# Mutating a minibinder against a Thermotogota methyltransferase

The target was the methylated-DNA--protein-cysteine methyltransferase from Thermotogota.

Target sequence: MDCGFVSTKIGFVSVYVERGAVTRIEFAKKCEGKVSSEILKQLEQYFEGKRKTLDFPVRFSGTEFQKKVWNELRKIPYGKTVSYGELARKLNTSPRAIGQALKANPLPVYFPCHRVVAKGSIGGFSGGLEWKKMLLELERCNL

Starting binder sequence: QQQEEDEDEDIYYPSPAQRIYFRLQRIVYRIIENFKKRNGDPEETRRLYDYLMRQLYAFMDRLEREEERRRRQQ

A model of the two together, with the target as the first chain:
């Protein structure tokens, strides 16, 4: 299996690749394998605060609605956030439906679901709130 | 089953409007870096960033609506 990992100040992030494209990103996991140096370089640079965009090839599946939500996430700029309500209004759906689609995101960071927060609070995160806080702080400090 | 269109299964393929948007985002990041080097005021840098990204977001909405309109006129 083609997989790799990068180190961050709070743990490992693993990346899984099929036929040259990333299919999954997971927090707090280490996978020792072989992955292109370009994919690892981009992730390392992001977690070092030196890169704001990820443009490696990806493969993923999901419902039409899930893909619509995930694609909309990529429009949220580095270091900024939107609320579940704002995103729900944009996509003509409910904040609950947004939350469910974000939980299903196979490629966090690439599809930056951490940039969606509740009004007045950080909200949830399938990787755990520690990781969401770290991602938000990283982006705030390195804008 | 075996003859499904391959874009959703093989490689993520951003729309033409999204590709333009991402290129313009990178330009904004460069503008902000240059502004920081010349001015150094964090608050003004943040205001400029917010302004530029707001304009870019509005532009993207117009592009996406135009792409949808063209598709429906097939």
């Amino acid at each position: 299996m083609d997989c790799g990992f990068v180190s961050t100040k709070i743990g490992f992030v693993s990346v899984y690749v099929e036929r040259g494209a990333v299919t999954r990103i997971e927090f707090a996991k280490k996978c020792e394998g072989k992955v292109s140096s370009e994919i690892l370089k981009q992730l390392e640079q992001y977690f070092e605060g030196k890169r704001k965009t990820l443009d490696f090839p990806v493969r993923f599946s999901g419902t039409e609605f899930q893909k619509k939500v995930w694609n909309e996430l990529r429009k949220i700029p580095y270091g900024k956030t939107v609320s579940y309500g704002e995103l729900a209004r944009k996509l003509n759906t409910s904040p609950r439906a947004i939350g469910q689609a974000l939980k299903a995101n196979p490629l966090p960071v690439y599809f930056p679901c951490h940039r969606v927060v509740a009004k007045g609070s950080i909200g949830g995160f399938s990787g755990g709130l520690e990781w969401k806080k770290m991602l938000l702080e990283l982006e705030r400090c390195n804008l | 089953q075996q003859q499904e269109e391959d874009e959703d299964e093989d490689i993520y393929y951003p729309s033409p409007a999204q590709r333009i948007y991402f290129r313009l985002q990178r330009i904004v990041y460069r503008i902000i870096e240059n502004f920081k080097k010349r001015n150094g005021d964090p608050e003004e840098t943040r205001r400029l960033y917010d302004y530029l990204m707001r304009q870019l977001y509005a532009f993207m909405d117009r592009l996406e609506r135009e792409e949808e309109r063209r598709r429906r006129q097939q």

All structures and effects on binding described here were computed, not measured.

## E9G + Y57Q

The first design was predicted to bind more tightly than the starting binder. In binder helix 2, Y57 had hydrogen-bonded to target E72 and K90 and rested against target K75. The smaller Q57 instead hydrogen-bonded to the backbone of K75 and lay against target P77, while binder E64 lost an unfavorable approach to target E72. In the binder's N-terminal loop, E9 had only grazed target R59, whereas the backbone of the flexible G9 hydrogen-bonded to it. Either mutation could have supplied the gain, and both entered the template, the design on which subsequent mutations were made.

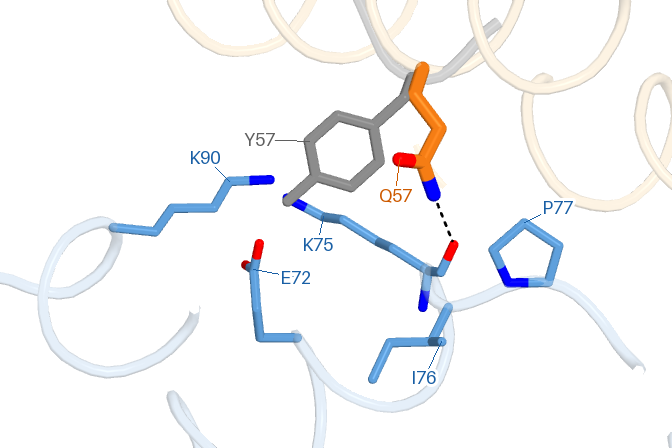
Y57Q near target E72, K75, I76, P77 and K90, with the old side chain in gray, the new one in orange and target residues in blue. Only one of the repeated predictions is pictured each time, with dashes for its possible hydrogen bonds; only those that persist from model to model count as bonds in the text.

## Y21M + K36R + D50N + M53R

Predicted binding was far weaker, and the template was kept. No reliable complex emerged, so only the old contacts offered clues. In binder helix 1, Y21 and K36 had hydrogen-bonded to the backbones of target K75 and L143, respectively. In helix 2, D50 had formed a salt bridge with target K80, and M53 had covered target P77. Methionine lacks tyrosine's hydroxyl, asparagine lacks aspartate's charge, and arginine brings charge to a nonpolar contact; any of these could have mattered.

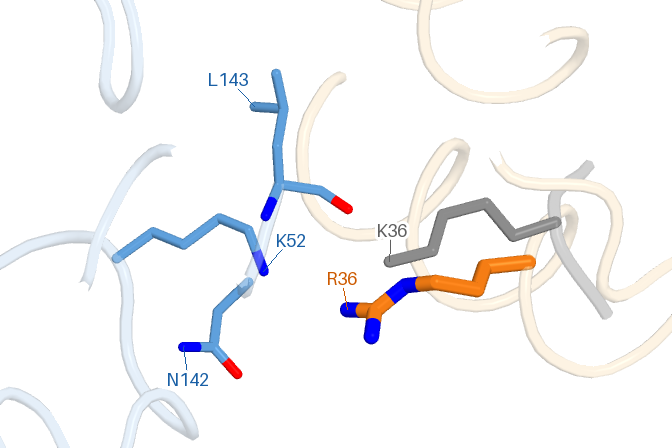
K36R beside target K52, N142 and L143.

## D10G + F22E

This pair was predicted to be tolerated, but offered no advantage and was not adopted. Binder loop position 10 made only marginal contact with either residue. In helix 1, F22 had leaned on target R74, and E22 formed a salt bridge with it instead, while binder Y12 lost contact with target Y110. Arginine can partner both aromatic rings and carboxylates, which may explain the even exchange.

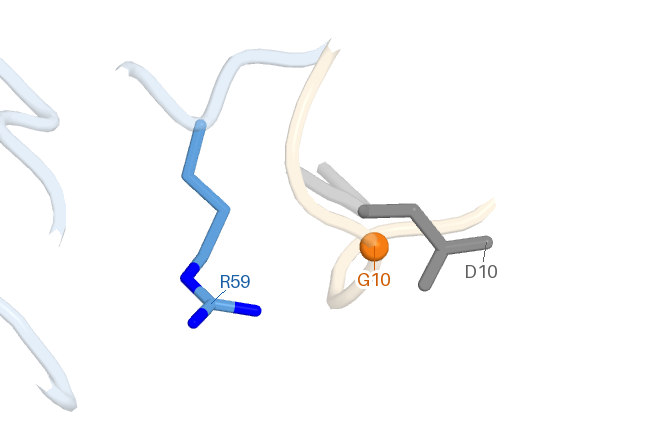
D10G next to target R59.

## E5A + E64P

The design was a poorer predicted binder than the template and was discarded. Binder loop position 5 had no lasting target contact before or after. P64 removed the salt bridge from helix 2 to target K75, and proline may also have distorted the helix. Consistent with this, binder Q57 lost both its contacts and binder R46 left target L143.

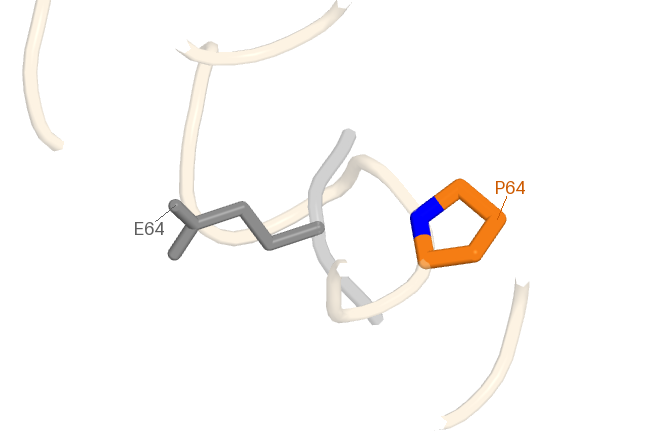
E64P, with the old binder laid onto the new pose and no target residue close enough to be drawn.

## Q18S + K36Y + R46Y + Y49F

By the model, this design was much less likely to bind, so the template stood. The complex could not be placed with confidence. Binder Q18 had only brushed target N71, but K36, R46 and Y49 had all gathered around target L143. Y49, in helix 2, had also touched target K80 and hydrogen-bonded to the backbone of target Y78, which a phenylalanine side chain cannot do. Altering three members of one cluster was a plausible cause.

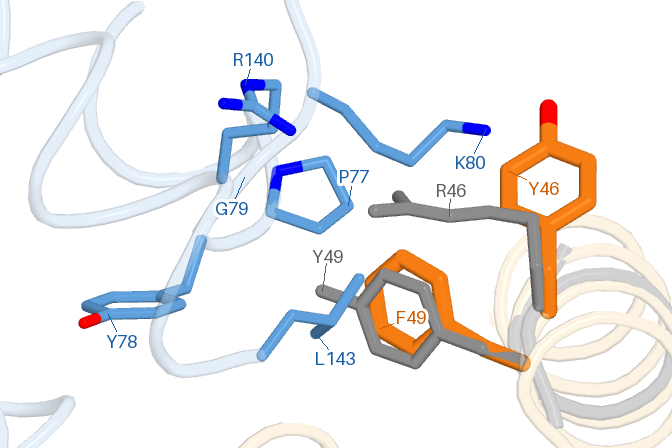
Y49F + R46Y near target P77, Y78, G79, K80, R140 and L143, with the variant laid onto the earlier design's pose.

## E5K + Y12L + Q25R + Y29H

These mutations were predicted to be severely damaging and were dropped. They gave no dependable binding geometry. Binder E5 and Q25 had contributed little contact, unlike the two tyrosines. Y12, in the loop, had paired its backbone with target V58, nestled against target V58, F60, N71 and Y110, and hydrogen-bonded to N71. Y29, in helix 1, had lain against target K52, T53 and Y78 and hydrogen-bonded to the Y78 backbone. The shorter leucine and histidine probably could not reproduce these networks.

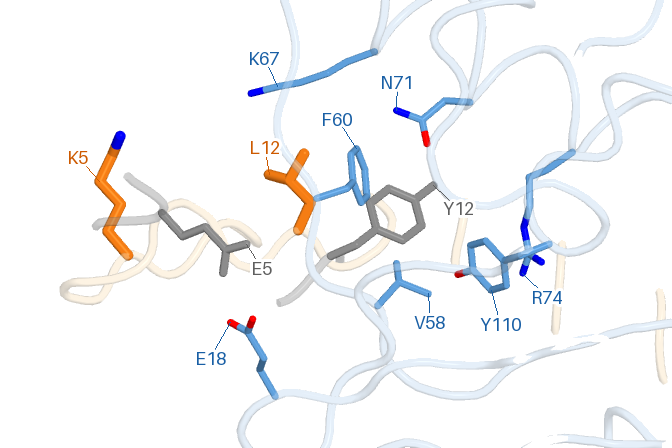
Y12L + E5K with target E18, V58, F60, K67, N71, R74 and Y110.

## I11T + Y12F + F22N + Y29K

The design was predicted to bind far more weakly, leaving the template unchanged. Its position on the target was uncertain. Binder I11 had been peripheral, but F12 lacked the hydroxyl that probably engaged target N71, N22 removed the ring beside target R74, and K29 introduced positive charge where tyrosine had met target K52. Their separate costs could not be resolved.

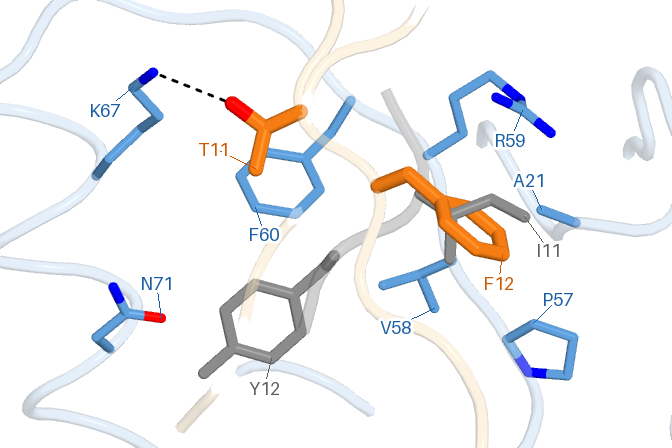
Y12F + I11T with target A21, P57, V58, R59, F60, K67 and N71.

## R46E + E64Y

Predicted binding was much weaker, and neither helix 2 mutation was retained. Binder E46 gained a salt bridge with target K80 in place of arginine's contact with target L143. Meanwhile, Y64 only skimmed target K75, with which glutamate had formed a salt bridge, and binder Q57 left target P77. The new ion pair evidently did not compensate for these losses.

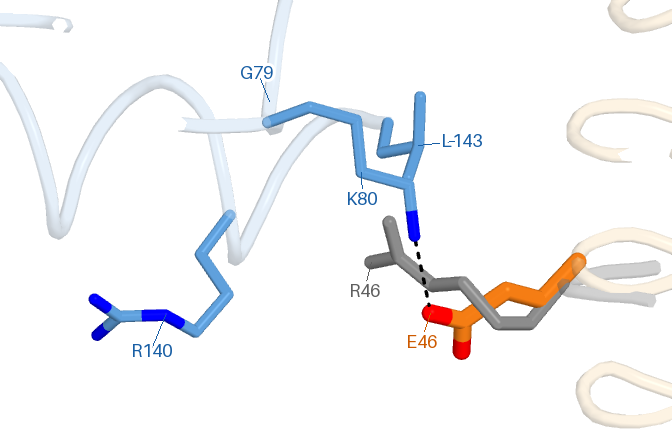
R46E near target G79, K80, R140 and L143.

## Y21R + F22V + Y29F + K36W

This was a far poorer predicted binder, and it was set aside. The model found no convincing arrangement for it. All four mutations lay in binder helix 1, where Y21, Y29 and K36 had hydrogen-bonded to the backbones of target K75, Y78 and L143, respectively. F29 kept a ring but lost the hydroxyl, V22 offered less surface to target R74, and R21 may have been repelled by target K75.

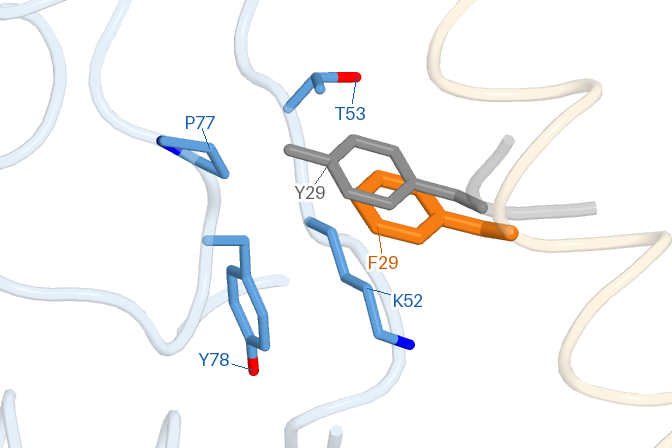
Y29F beside target K52, T53, P77 and Y78.

## D10G + Q18M + M53T + M60L

Predicted binding was stronger, and this design became the template. In binder helix 1, Q18 had scarcely reached target N71, whereas M18 settled against target R74 and K75. In helix 2, M60 had made no persistent contact, but L60 also met K75. Arginine and lysine have long hydrocarbon stems, so added nonpolar contact was a plausible source of the gain, although no mutation was tested alone. Binder T53 preserved the contact with target P77, G10 remained marginal, and Y12 lost contact with target Y110.

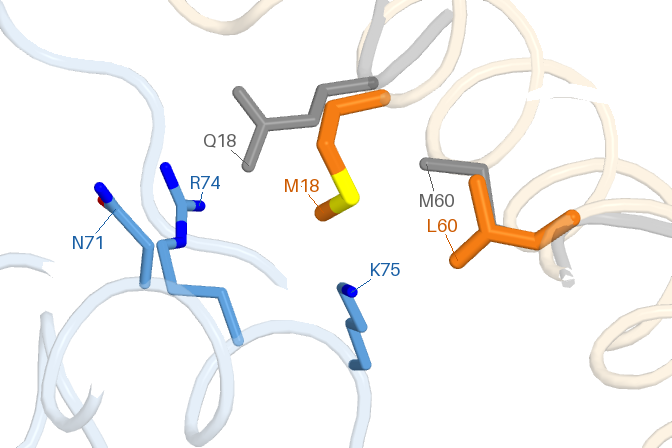
Q18M + M60L near target N71, R74 and K75.

## R46M + E64R

The design was predicted to bind more weakly than the new template and was not kept. Binder M46 still touched target L143 but lacked the hydrogen bond that R46 had by then formed with the backbone of target G79. R64 replaced a salt bridge with a positive charge close to target K75 and K90, which was probably repulsive. Binder Q57 also lost both contacts.

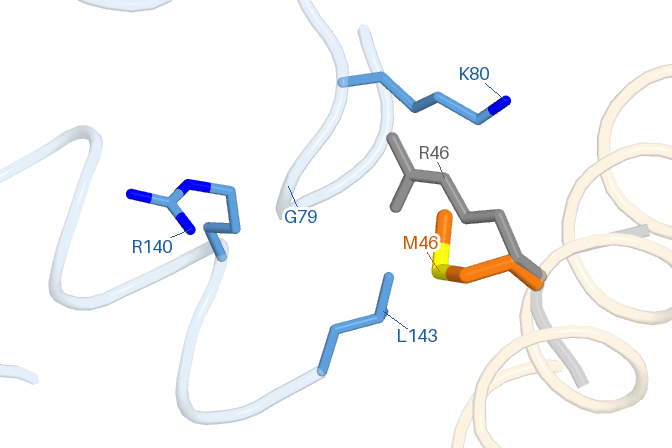
R46M near target G79, K80, R140 and L143.

## I11E + Y12L + E33W + K36V

The model made this design far less likely to bind, and the template remained. The binder shifted on the target. Its L12 kept only a faint contact with target V58, and its G9 lost the hydrogen bond to target R59. Binder E11 stayed peripheral, while neither W33 nor the short V36 held any contact, ending position 36's hydrogen bond to target L143. Losing attachments in both the loop and helix 1 probably explained the shift.

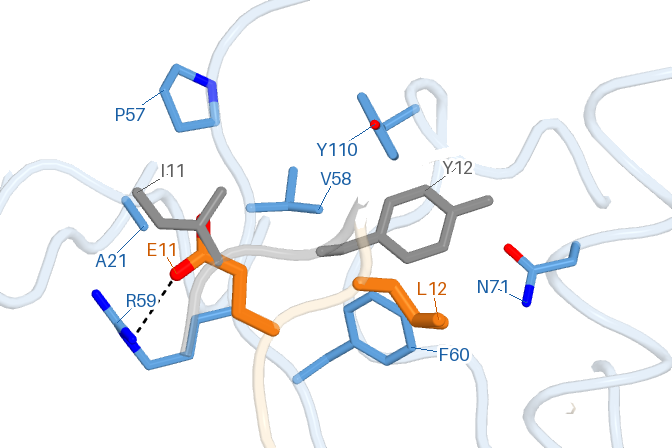
Y12L + I11E with target A21, P57, V58, R59, F60, N71 and Y110.

## Y21E + T53Y

The pair was predicted to be highly damaging and was rejected. Binder E21 still lay against target K75 but lost tyrosine's hydrogen bond to its backbone. The bulky Y53 touched target K80 as well as P77, yet binder Q57 and L60 lost their contacts, suggesting that it wedged helix 2 away. New contacts from binder M18 to target N71 and from binder Q25 to the K75 backbone did not make up the difference.

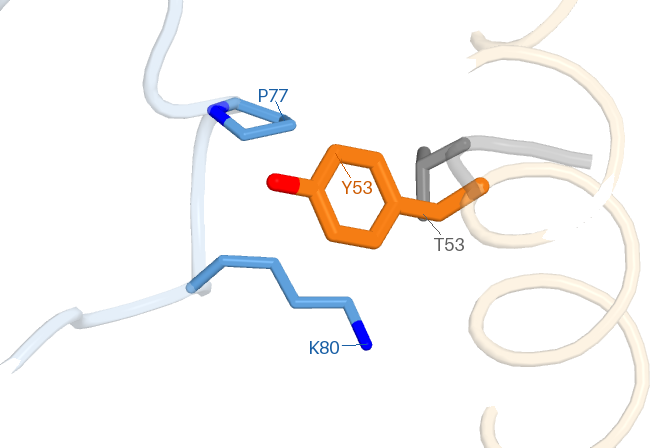
T53Y beside target P77 and K80.

## D6P + Y12R + R26Y + D50E

Predicted binding was far weaker, so these mutations were not carried forward. Binder R12 retained none of tyrosine's contacts with target V58, F60 and N71; a flexible, charged side chain probably suited this largely nonpolar site poorly. Binder E50 only grazed target K80, losing the salt bridge. Positions 6 and 26 had offered little or no contact and gained none.

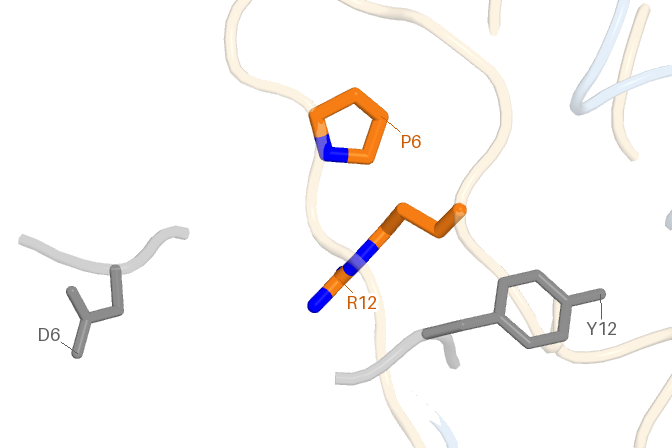
Y12R + D6P, with the old binder laid onto the new pose and no target residue near enough to be drawn.

## I11V + Q57L

Predicted binding was essentially unchanged, and the template was retained. Binder V11 made firmer contact with target P57 than isoleucine had. Binder L57 gave up the hydrogen bond to the backbone of target K75 but fitted against both K75 and P77. Nonpolar contact may have offset the missing bond.

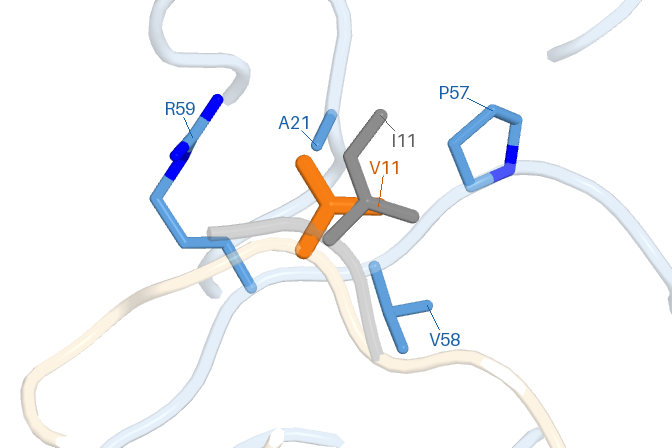
I11V near target A21, P57, V58 and R59.

## Y29W + D50E

This design was a poorer predicted binder and was not adopted. Binder W29 kept contact with target K52 and Y78 and reached L143, but lost target T53 and the hydrogen bond to the Y78 backbone. Binder E50 again failed to bridge to target K80, suggesting that side-chain length mattered as well as charge.

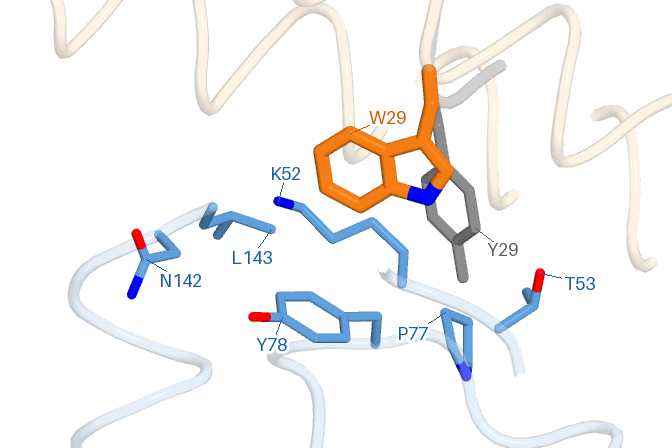
Y29W among target K52, T53, P77, Y78, N142 and L143.

## E33H + E64S

These mutations were predicted to be damaging, and the template stayed. Binder E33 had made only slight contact with target K52, and H33 held none. The short, neutral S64 lost the salt bridge to target K75, the likelier cause, even though it also removed a like-charge approach to target E72.

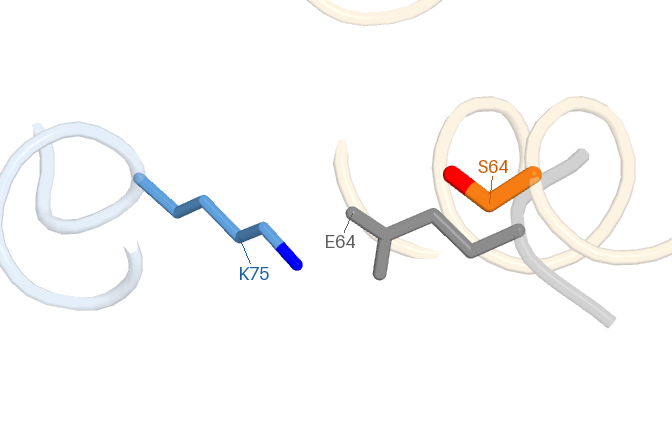
E64S beside target K75.

## The best design and the target's preferences

The best design carried E9G + D10G + Q18M + M53T + Y57Q + M60L. It had a confidently modelled interface and was predicted to bind far more tightly than the starting binder.

Final binder sequence: QQQEEDEDGGIYYPSPAMRIYFRLQRIVYRIIENFKKRNGDPEETRRLYDYLTRQLQAFLDRLEREEERRRRQQ

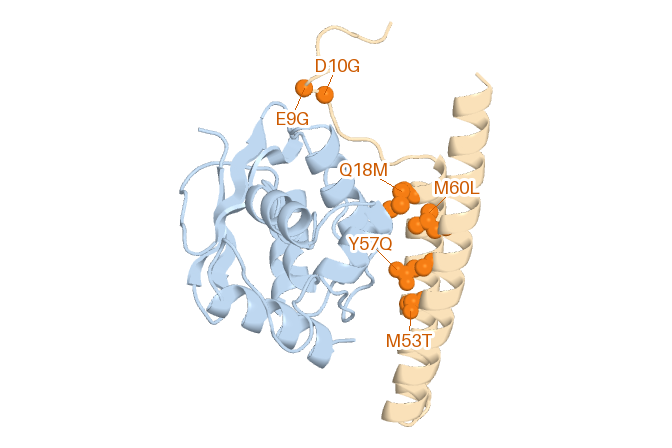
The whole final complex, with the target in pale blue, the binder in pale orange and side chains that differ from the start as orange spheres.

The predictions favored tyrosines at binder positions 12, 21, 29 and 49, combining broad contact with hydrogen bonds to target V58 and N71, the K75 backbone and the Y78 backbone. Every design that replaced one was a poorer predicted binder, although always with other mutations present. Binder G9 added a backbone bond to target R59, and the long side chains of K36 and R46 reached target L143 and the nearby backbone.

Around target R74, K75 and P77, the model favored nonpolar residues at binder positions 18 and 60, accepted threonine or methionine at 53, and tolerated glutamine or leucine at 57 and phenylalanine or glutamate at 22. Binder D50, D61 and E64 complemented target K80, K90 and K75, respectively. The predictions argued against removing those tyrosines, lengthening D50, placing a bulky residue at 53, or exchanging E64 for a neutral or positive residue.